# A minibinder for a receptor tyrosine kinase

How does a small protein grip a surface where oily and polar groups lie side by side? Covering leucines frees them from water, but covering a charge or a backbone carbonyl costs energy unless the binder supplies a partner. This site, on a receptor protein-tyrosine kinase from Ecdysozoa, poses both problems. The structures and outcomes described here are predictions from a structural model, plausible but untested by experiment.

Target sequence: ESDPICMVLEYLPNGDLRSFLKRREHKLSYGAQIFLATQAASGMKYLESLDFVHRDLAARNCLIGDHLALKIGDFGMACSAYADDYWRLEQTERTRLPVRWMAWESLLLNRFTTKSDIWSFGVLLWEVLTFATTSPYPTLSNLLVLKNAELISKAASDATYLPCPERCPKEIYDLMLECWRRGEADRPSFREIHLFLRRKNLGFDPTSAV

Starting binder, 76 residues: MKSKIRVKIKYDQDLIDWLREKGFDVEVEPAPDSDEGLYILYVRDPDGDKEKLRLMHYILVAIIGDEADITLTIED

This is the structural model for those sequences.
Amino acid sequence: ESDPICMVLEYLPNGDLRSFLKRREHKLSYGAQIFLATQAASGMKYLESLDFVHRDLAARNCLIGDHLALKIGDFGMACSAYADDYWRLEQTERTRLPVRWMAWESLLLNRFTTKSDIWSFGVLLWEVLTFATTSPYPTLSNLLVLKNAELISKAASDATYLPCPERCPKEIYDLMLECWRRGEADRPSFREIHLFLRRKNLGFDPTSAV
Amino acid sequence: MKSKIRVKIKYDQDLIDWLREKGFDVEVEPAPDSDEGLYILYVRDPDGDKEKLRLMHYILVAIIGDEADITLTIED
Repeated sequence: ESDPICMVLEYLPNGDLRSFLKRREHKLSYGAQIFLATQAASGMKYLESLDFVHRDLAARNCLIGDHLALKIGDFGMACSAYADDYWRLEQTERTRLPVRWMAWESLLLNRFTTKSDIWSFGVLLWEVLTFATTSPYPTLSNLLVLKNAELISKAASDATYLPCPERCPKEIYDLMLECWRRGEADRPSFREIHLFLRRKNLGFDPTSAV
Repeated sequence: MKSKIRVKIKYDQDLIDWLREKGFDVEVEPAPDSDEGLYILYVRDPDGDKEKLRLMHYILVAIIGDEADITLTIED
């Protein structure tokens, strides 16, 4: 294969990352999984540099092209500060909030920042390492997810976090836990996440991957 | 007229209990005859704290907005 990667991507989109992961359950190598996550971190690093808050980062909102190329998509929930202020009281049935991906401060306080995007990235990383076979917190109702966010906000010892995925290295799960720190300032930046994930996957060649 | 959140939803005692735990007055009544099995919750803050009510409206939209009709009324 000598063709440029961008030409292949133009003709063969592979849909969203969530569907892609499910189709490839246990068929993607660990290196491929980390390569996908690294690209998501890179895209979010760019958005962070623009002070742009995504608000809906999840596998369903990432698009996959050929050779495992990934792009961040679906900015429908992202809004300017001015538009957001005028729409909060009228956004009843037209806005569905992704409660299972939201940081506690977003769910409880309606606060969205790059640090709340970091929380959502931790959930995205979890989705990638579990092949998105289940939604986050599959045994909890939305009310129970909310009650768990209340426990997290109080630093309660019985708060629940997503479990370590099967065969997930400890350092990758530790990264997820760092993304889910209670204090926004204690969470890593996307620049730090991107560098960390790149180091874990040096030498990976996406043109050879399935 | 006092500020309130009106929620039309299937009966959910856990939601009602939670709202009361958060300090809201919750009045529950069956929905009119055309809405089989639905109930209307009127959620009010007993102290009239409009910002507390606005935040609860946001939270309710987040957790039950897919399955409920939710309307916020703010009166000065």

Binder helix 1 lays Trp18 against target Leu143, Leu146, Lys147 and Glu150. Helix 2 presents Leu55, Tyr58, Ile59, Ala62 and Ile63 to a leucine-rich surface, and Asp66, in the following loop, pairs with target Arg96. Each trial mutates the best binder so far, called the parent, and is compared with it.

## The contacts with target Asn142 and Glu150

Trial 1. What does p.Ile63Val, one carbon shorter, do in helix 2?

Result: It ranks far worse, and the parent stays. Like isoleucine, valine touches target Asn142 and Leu146 and makes a backbone hydrogen bond to Asn142. Elsewhere, binder Tyr58 loses contact with target Leu107, but that hardly explains so large a drop.

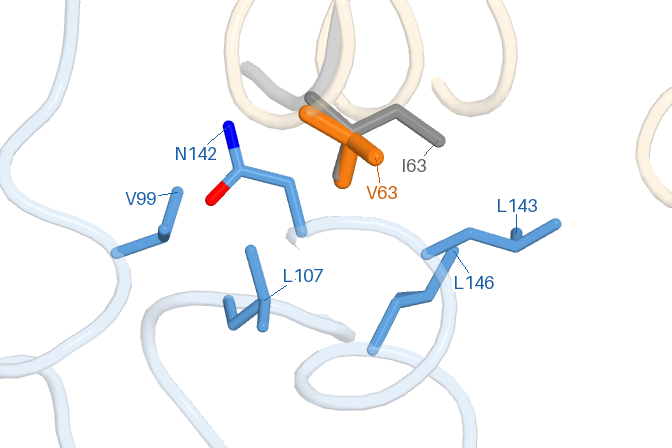
Binder p.Ile63Val near target Asn142 and Leu146, with the old side chain gray, the new one orange and target residues blue. Each close-up shows one of several predicted models, with close polar atoms joined by dashes; a bond that most other predictions lack is treated as absent in the text.

Trial 2. How does helix 1 respond to p.Lys22His?

Result: The mutation is expected to enhance affinity and joins the parent. Lysine's salt bridge to target Glu150 becomes a hydrogen bond from histidine. An exposed salt bridge often gains little over hydration, and the less flexible histidine may cost less to hold in place.

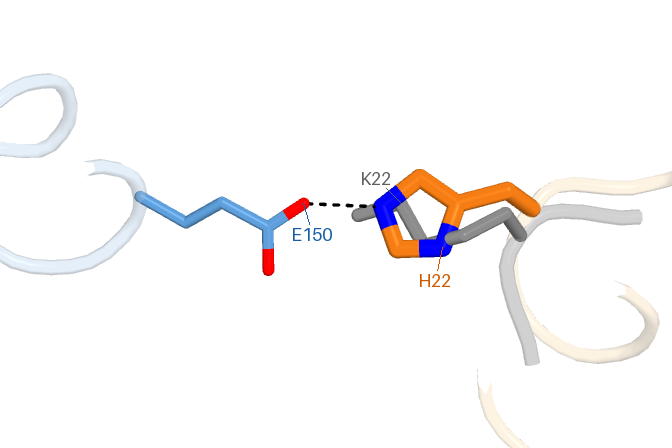
Binder p.Lys22His beside target Glu150.

Trial 3. With His22 in the binder, what comes of p.Ile63Val?

Result: Again it ranks far worse and is dropped. Valine keeps the same contacts with target Asn142 and Leu146, so they leave the penalty unexplained.

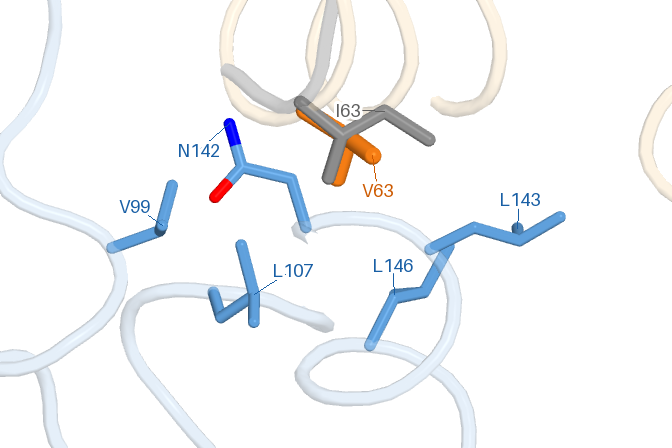
Binder p.Ile63Val among target Val99, Leu107, Asn142, Leu143 and Leu146.

## Helix 2 and the leucine patch

Trial 4. What happens when p.Leu55Asp brings a charge to helix 2?

Result: Predicted affinity falls sharply, and the mutation is discarded. Leucine rests against target Leu109, whereas the aspartate variant has no reliable bound arrangement. A carboxylate probably pays heavily for shedding water beside a hydrocarbon.

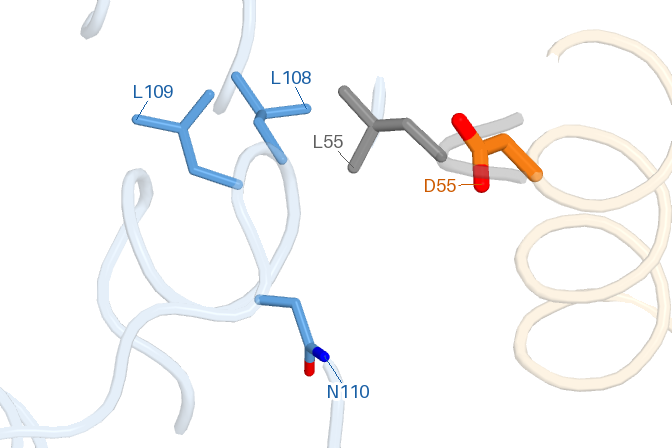
Binder p.Leu55Asp near target Leu108, Leu109 and Asn110.

Trial 5. How does the larger, branched side chain of p.Ala62Thr fare?

Result: This variant ranks better and becomes the parent. Alanine touches only target Leu97, while threonine also reaches Met102 and Leu107, apparently filling spare room. Nearby, binder Tyr58 gives up Leu107, and Ile63 shifts its packing from target Asn142 to Leu143.

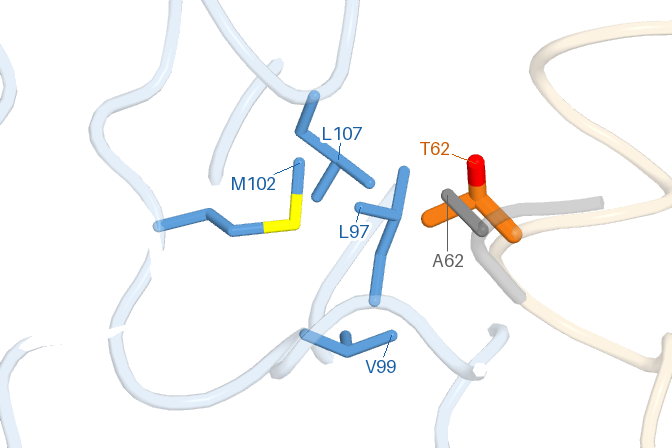
Binder p.Ala62Thr among target Leu97, Val99, Met102 and Leu107.

## Polar contacts and the edges of the patch

Trial 6. What do the amides of p.His22Asn + p.Tyr58Gln make of the ring positions?

Result: The pair ranks far worse and is set aside. In the parent, His22 hydrogen-bonds to target Glu150, while Tyr58 lies against target Leu97 and Asn110 and bonds to the Ser106 backbone. The variant cannot be placed with confidence. Amides offer hydrogen bonds but less packing surface, though either mutation could be responsible.

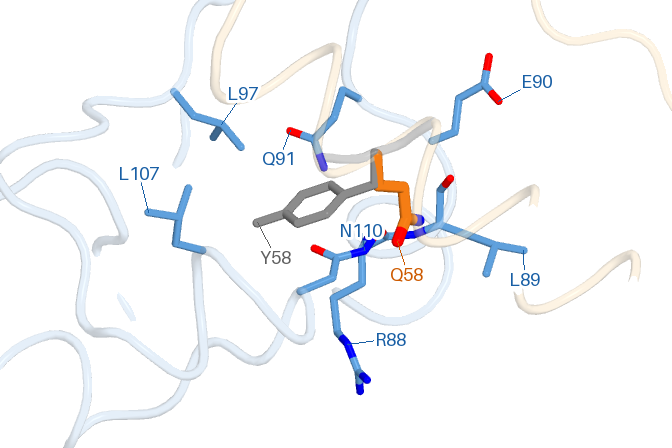
Binder p.Tyr58Gln, overlaid on the parent's pose, near target Leu97, Leu107 and Asn110.

Trial 7. What follows from p.Tyr58Ser + p.Asp66Gln?

Result: A large loss of affinity is expected, so neither is kept. No dependable complex emerges. Serine retains a hydroxyl but probably cannot reach target Ser106 as tyrosine does, and glutamine lacks the charge that pairs Asp66 with target Arg96. Their separate effects are unknown.

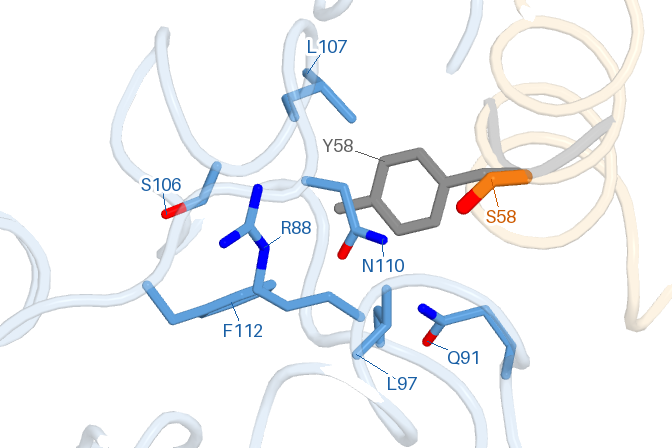
Binder p.Tyr58Ser, overlaid on the parent's pose, near target Leu97, Ser106, Asn110 and Phe112.

Trial 8. Where does a neutral polar residue, p.Leu55Gln, leave the design?

Result: It ranks worse, and leucine stays. Glutamine trades packing against target Leu109 for a hydrogen bond to the Leu108 backbone. The penalty is milder than with aspartate, but the new bond seemingly does not repay the lost nonpolar contact.

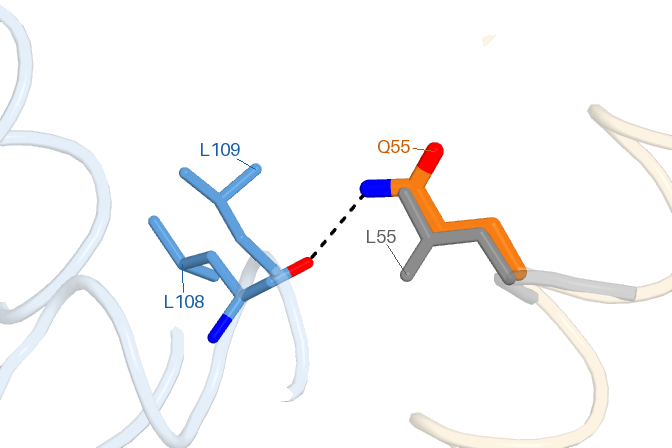
Binder p.Leu55Gln beside target Leu108 and Leu109.

Trial 9. What is the effect of p.Asp66Leu in the loop after helix 2?

Result: It is expected to reduce affinity greatly and is not adopted. The salt bridge to target Arg96 gives way to contact with Thr95, the binder shifts, and its Ile63 leaves target Leu143. The charge pair may help position this parent.

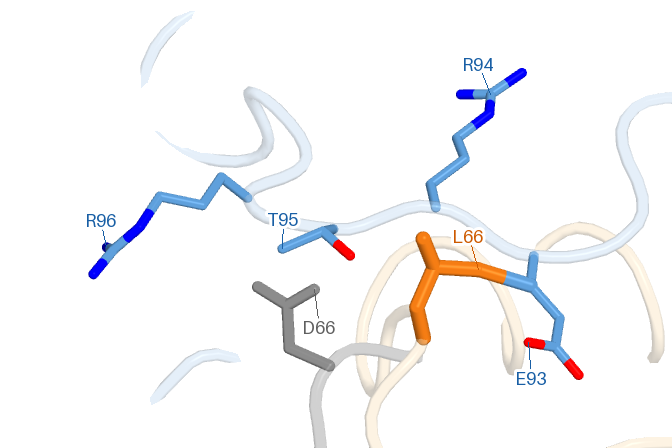
Binder p.Asp66Leu beside target Glu93, Arg94, Thr95 and Arg96.

## The two helices around target Leu146

Trial 10. How does a flexible chain, p.Trp18Met, compare with the indole ring?

Result: Methionine ranks far worse, so tryptophan remains. The indole spans target Leu143, Leu146, Lys147 and Glu150 and hydrogen-bonds to that glutamate. Methionine offers neither the broad face nor the donor, which may be why its binding mode is uncertain.

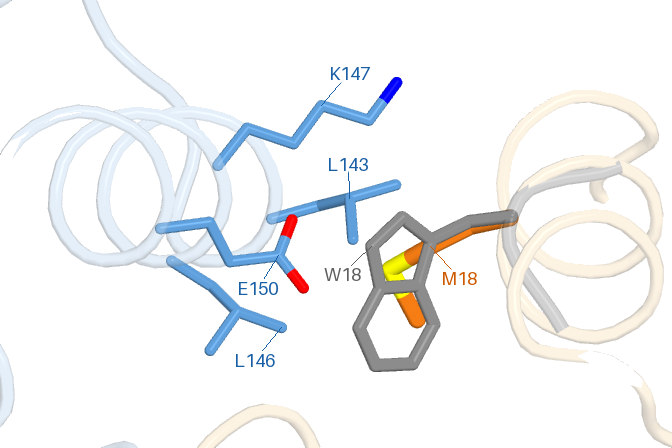
Binder p.Trp18Met, overlaid on the parent's pose, near target Leu143, Leu146, Lys147 and Glu150.

Trial 11. What about p.Leu55Met + p.Ile63Thr, both in helix 2?

Result: Together they rank far worse and are dropped. The parent's Leu55 meets target Leu109 and its Ile63 meets Leu143 and Leu146, but the variant finds no convincing placement. Threonine's hydroxyl may suit those leucines poorly, although methionine could also contribute.

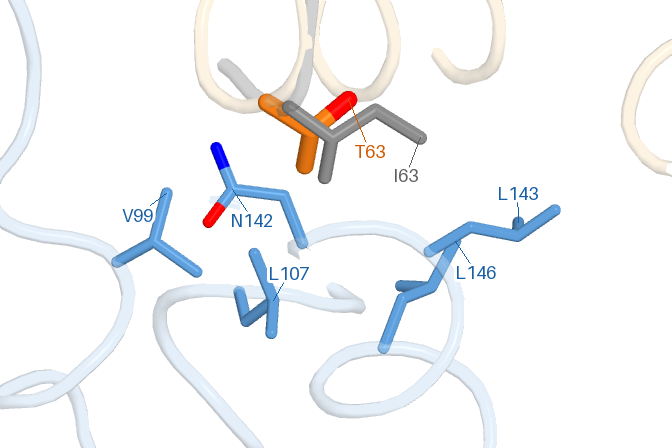
Binder p.Ile63Thr, overlaid on the parent's pose, near target Asn142, Leu143 and Leu146.

Trial 12. What does exchanging rings through p.His22Tyr do?

Result: Expected affinity drops steeply, and histidine is retained. The parent's hydrogen bond to target Glu150 is replaced by no trustworthy arrangement. Tyrosine can donate a hydrogen bond too, but its long, rigid ring may misplace the donor.

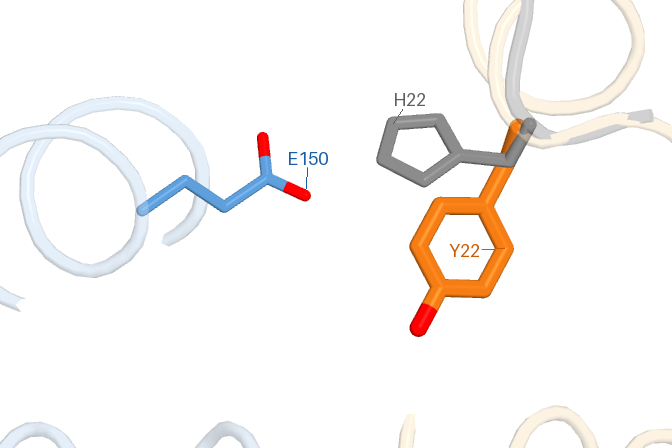
Binder p.His22Tyr, overlaid on the parent's pose, beside target Glu150.

Trial 13. How does p.Leu19Ile + p.Ile63Val perform?

Result: The pair ranks better, and both enter the parent. Position 19, in helix 1, makes no lasting target contact with either residue. Val63 keeps the backbone bond to target Asn142 and the contact with Leu146, and packs against Asn142 in place of Leu143. Binder Tyr58 gains target Phe112.

Valine ranks far worse in trials 1 and 3, but now has both Ile19 and Thr62 for company. Either might alter how the helices sit, and these trials cannot assign the credit.

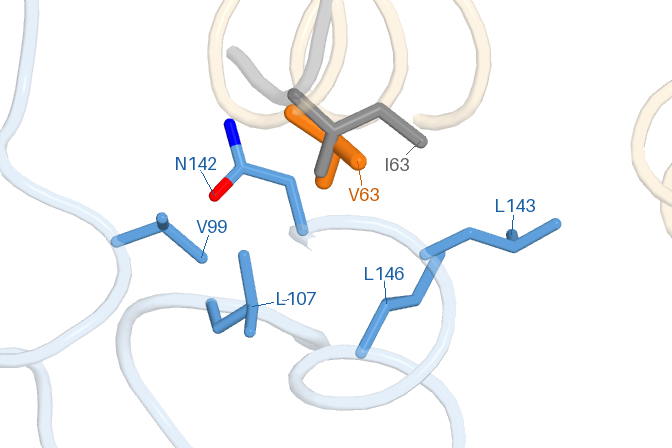
Binder p.Ile63Val near target Asn142, Leu143 and Leu146.

Trial 14. What comes of p.Ile59Leu + p.Gly65Asn?

Result: The variant ranks far worse, leaving the parent unchanged. Ile59 bridges target Leu108 and Leu146, while Gly65, in the loop, has no persistent target contact. After mutation the complex is poorly defined. Leucine's different branching may spoil the fit, or the loop may need glycine's flexibility.

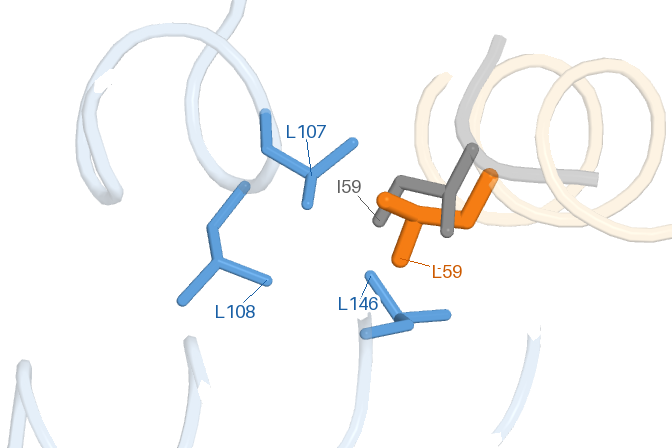
Binder p.Ile59Leu near target Leu107, Leu108 and Leu146.

Trial 15. How does the binder take p.Trp18Tyr + p.Val61Asn?

Result: This is expected to reduce affinity greatly, and neither mutation stays. Tyrosine retains tryptophan's target partners, including the hydrogen bond to Glu150. Position 61, in helix 2, grazes target Arg94 before and Arg96 after. Binder Ile59 loses target Leu108, suggesting disturbed packing, and asparagine may also weaken the helix.

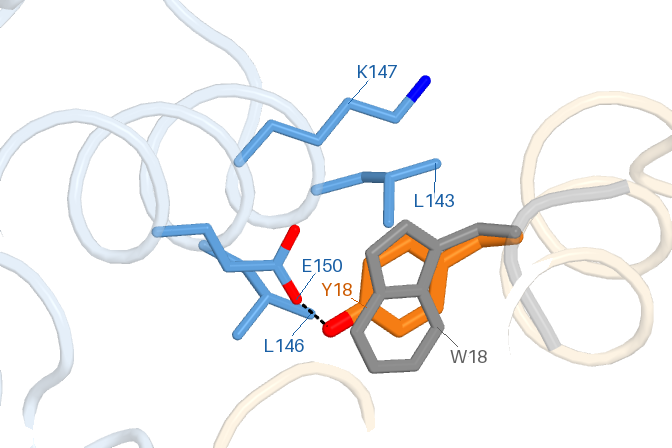
Binder p.Trp18Tyr against target Leu143, Leu146, Lys147 and Glu150.

Trial 16. And what of p.Trp18Tyr + p.Ser34Asp?

Result: It ranks worse and is not carried forward. Tyr18 again keeps its partners, and loop position 34 has no regular target contact before or after. Binder Ile59 loses target Leu108, and Tyr58 loses Phe112. Both Tyr18 variants lose the Leu108 contact, hinting that the smaller ring seats helix 2 differently, though it is never tested alone.

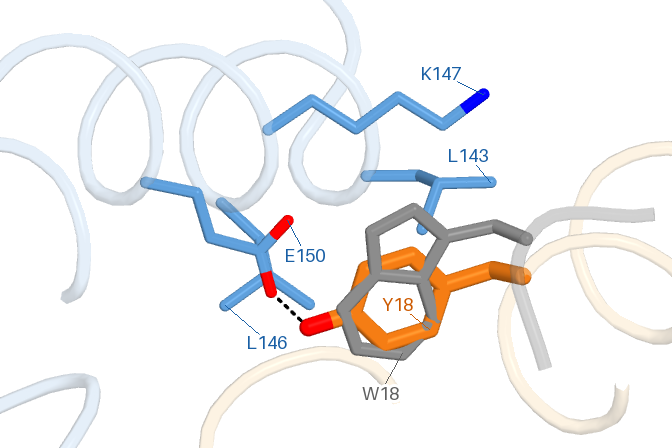
Binder p.Trp18Tyr beside target Leu143, Leu146, Lys147 and Glu150.

## The resulting interface

The best design comes from trial 13 and carries p.Leu19Ile + p.Lys22His + p.Ala62Thr + p.Ile63Val. It ranks far better than the start, with a confidently predicted interface.

Final binder: MKSKIRVKIKYDQDLIDWIREHGFDVEVEPAPDSDEGLYILYVRDPDGDKEKLRLMHYILVTVIGDEADITLTIED

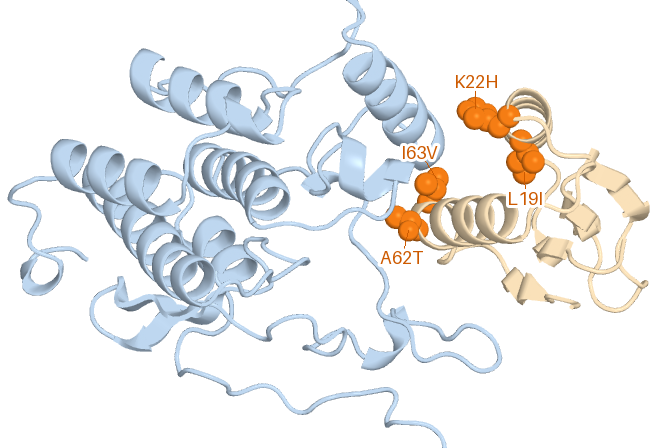
The final complex, target pale blue and binder pale orange, with side chains that differ from the start as orange spheres.

So what does this target want? On binder helix 1, the predictions favor the broad ring of Trp18 across target Leu143, Leu146 and Lys147, with Leu15 also touching Leu143. Target Glu150 takes hydrogen bonds from Trp18 and His22, and histidine is preferred there to lysine or tyrosine.

On helix 2, they favor nonpolar Leu55 against target Leu109 and branched Ile59 between Leu108 and Leu146. Tyr58 combines a hydrogen bond to the target's Ser106 backbone with packing around Leu107, Asn110 and Phe112, and Thr62 fills the space by Met102 and Leu107. Position 63 suits a branched hydrocarbon against target Leu146, with valine favored only in the design that also has Ile19 and Thr62.

The predictions argue against aspartate or glutamine at binder position 55, methionine at 18 and leucine at 66, even though Asp66's salt bridge is not among the final contacts. More tentatively, since they are tested only in pairs, they discourage tyrosine at 18, smaller polar residues at 58, leucine at 59 and threonine at 63.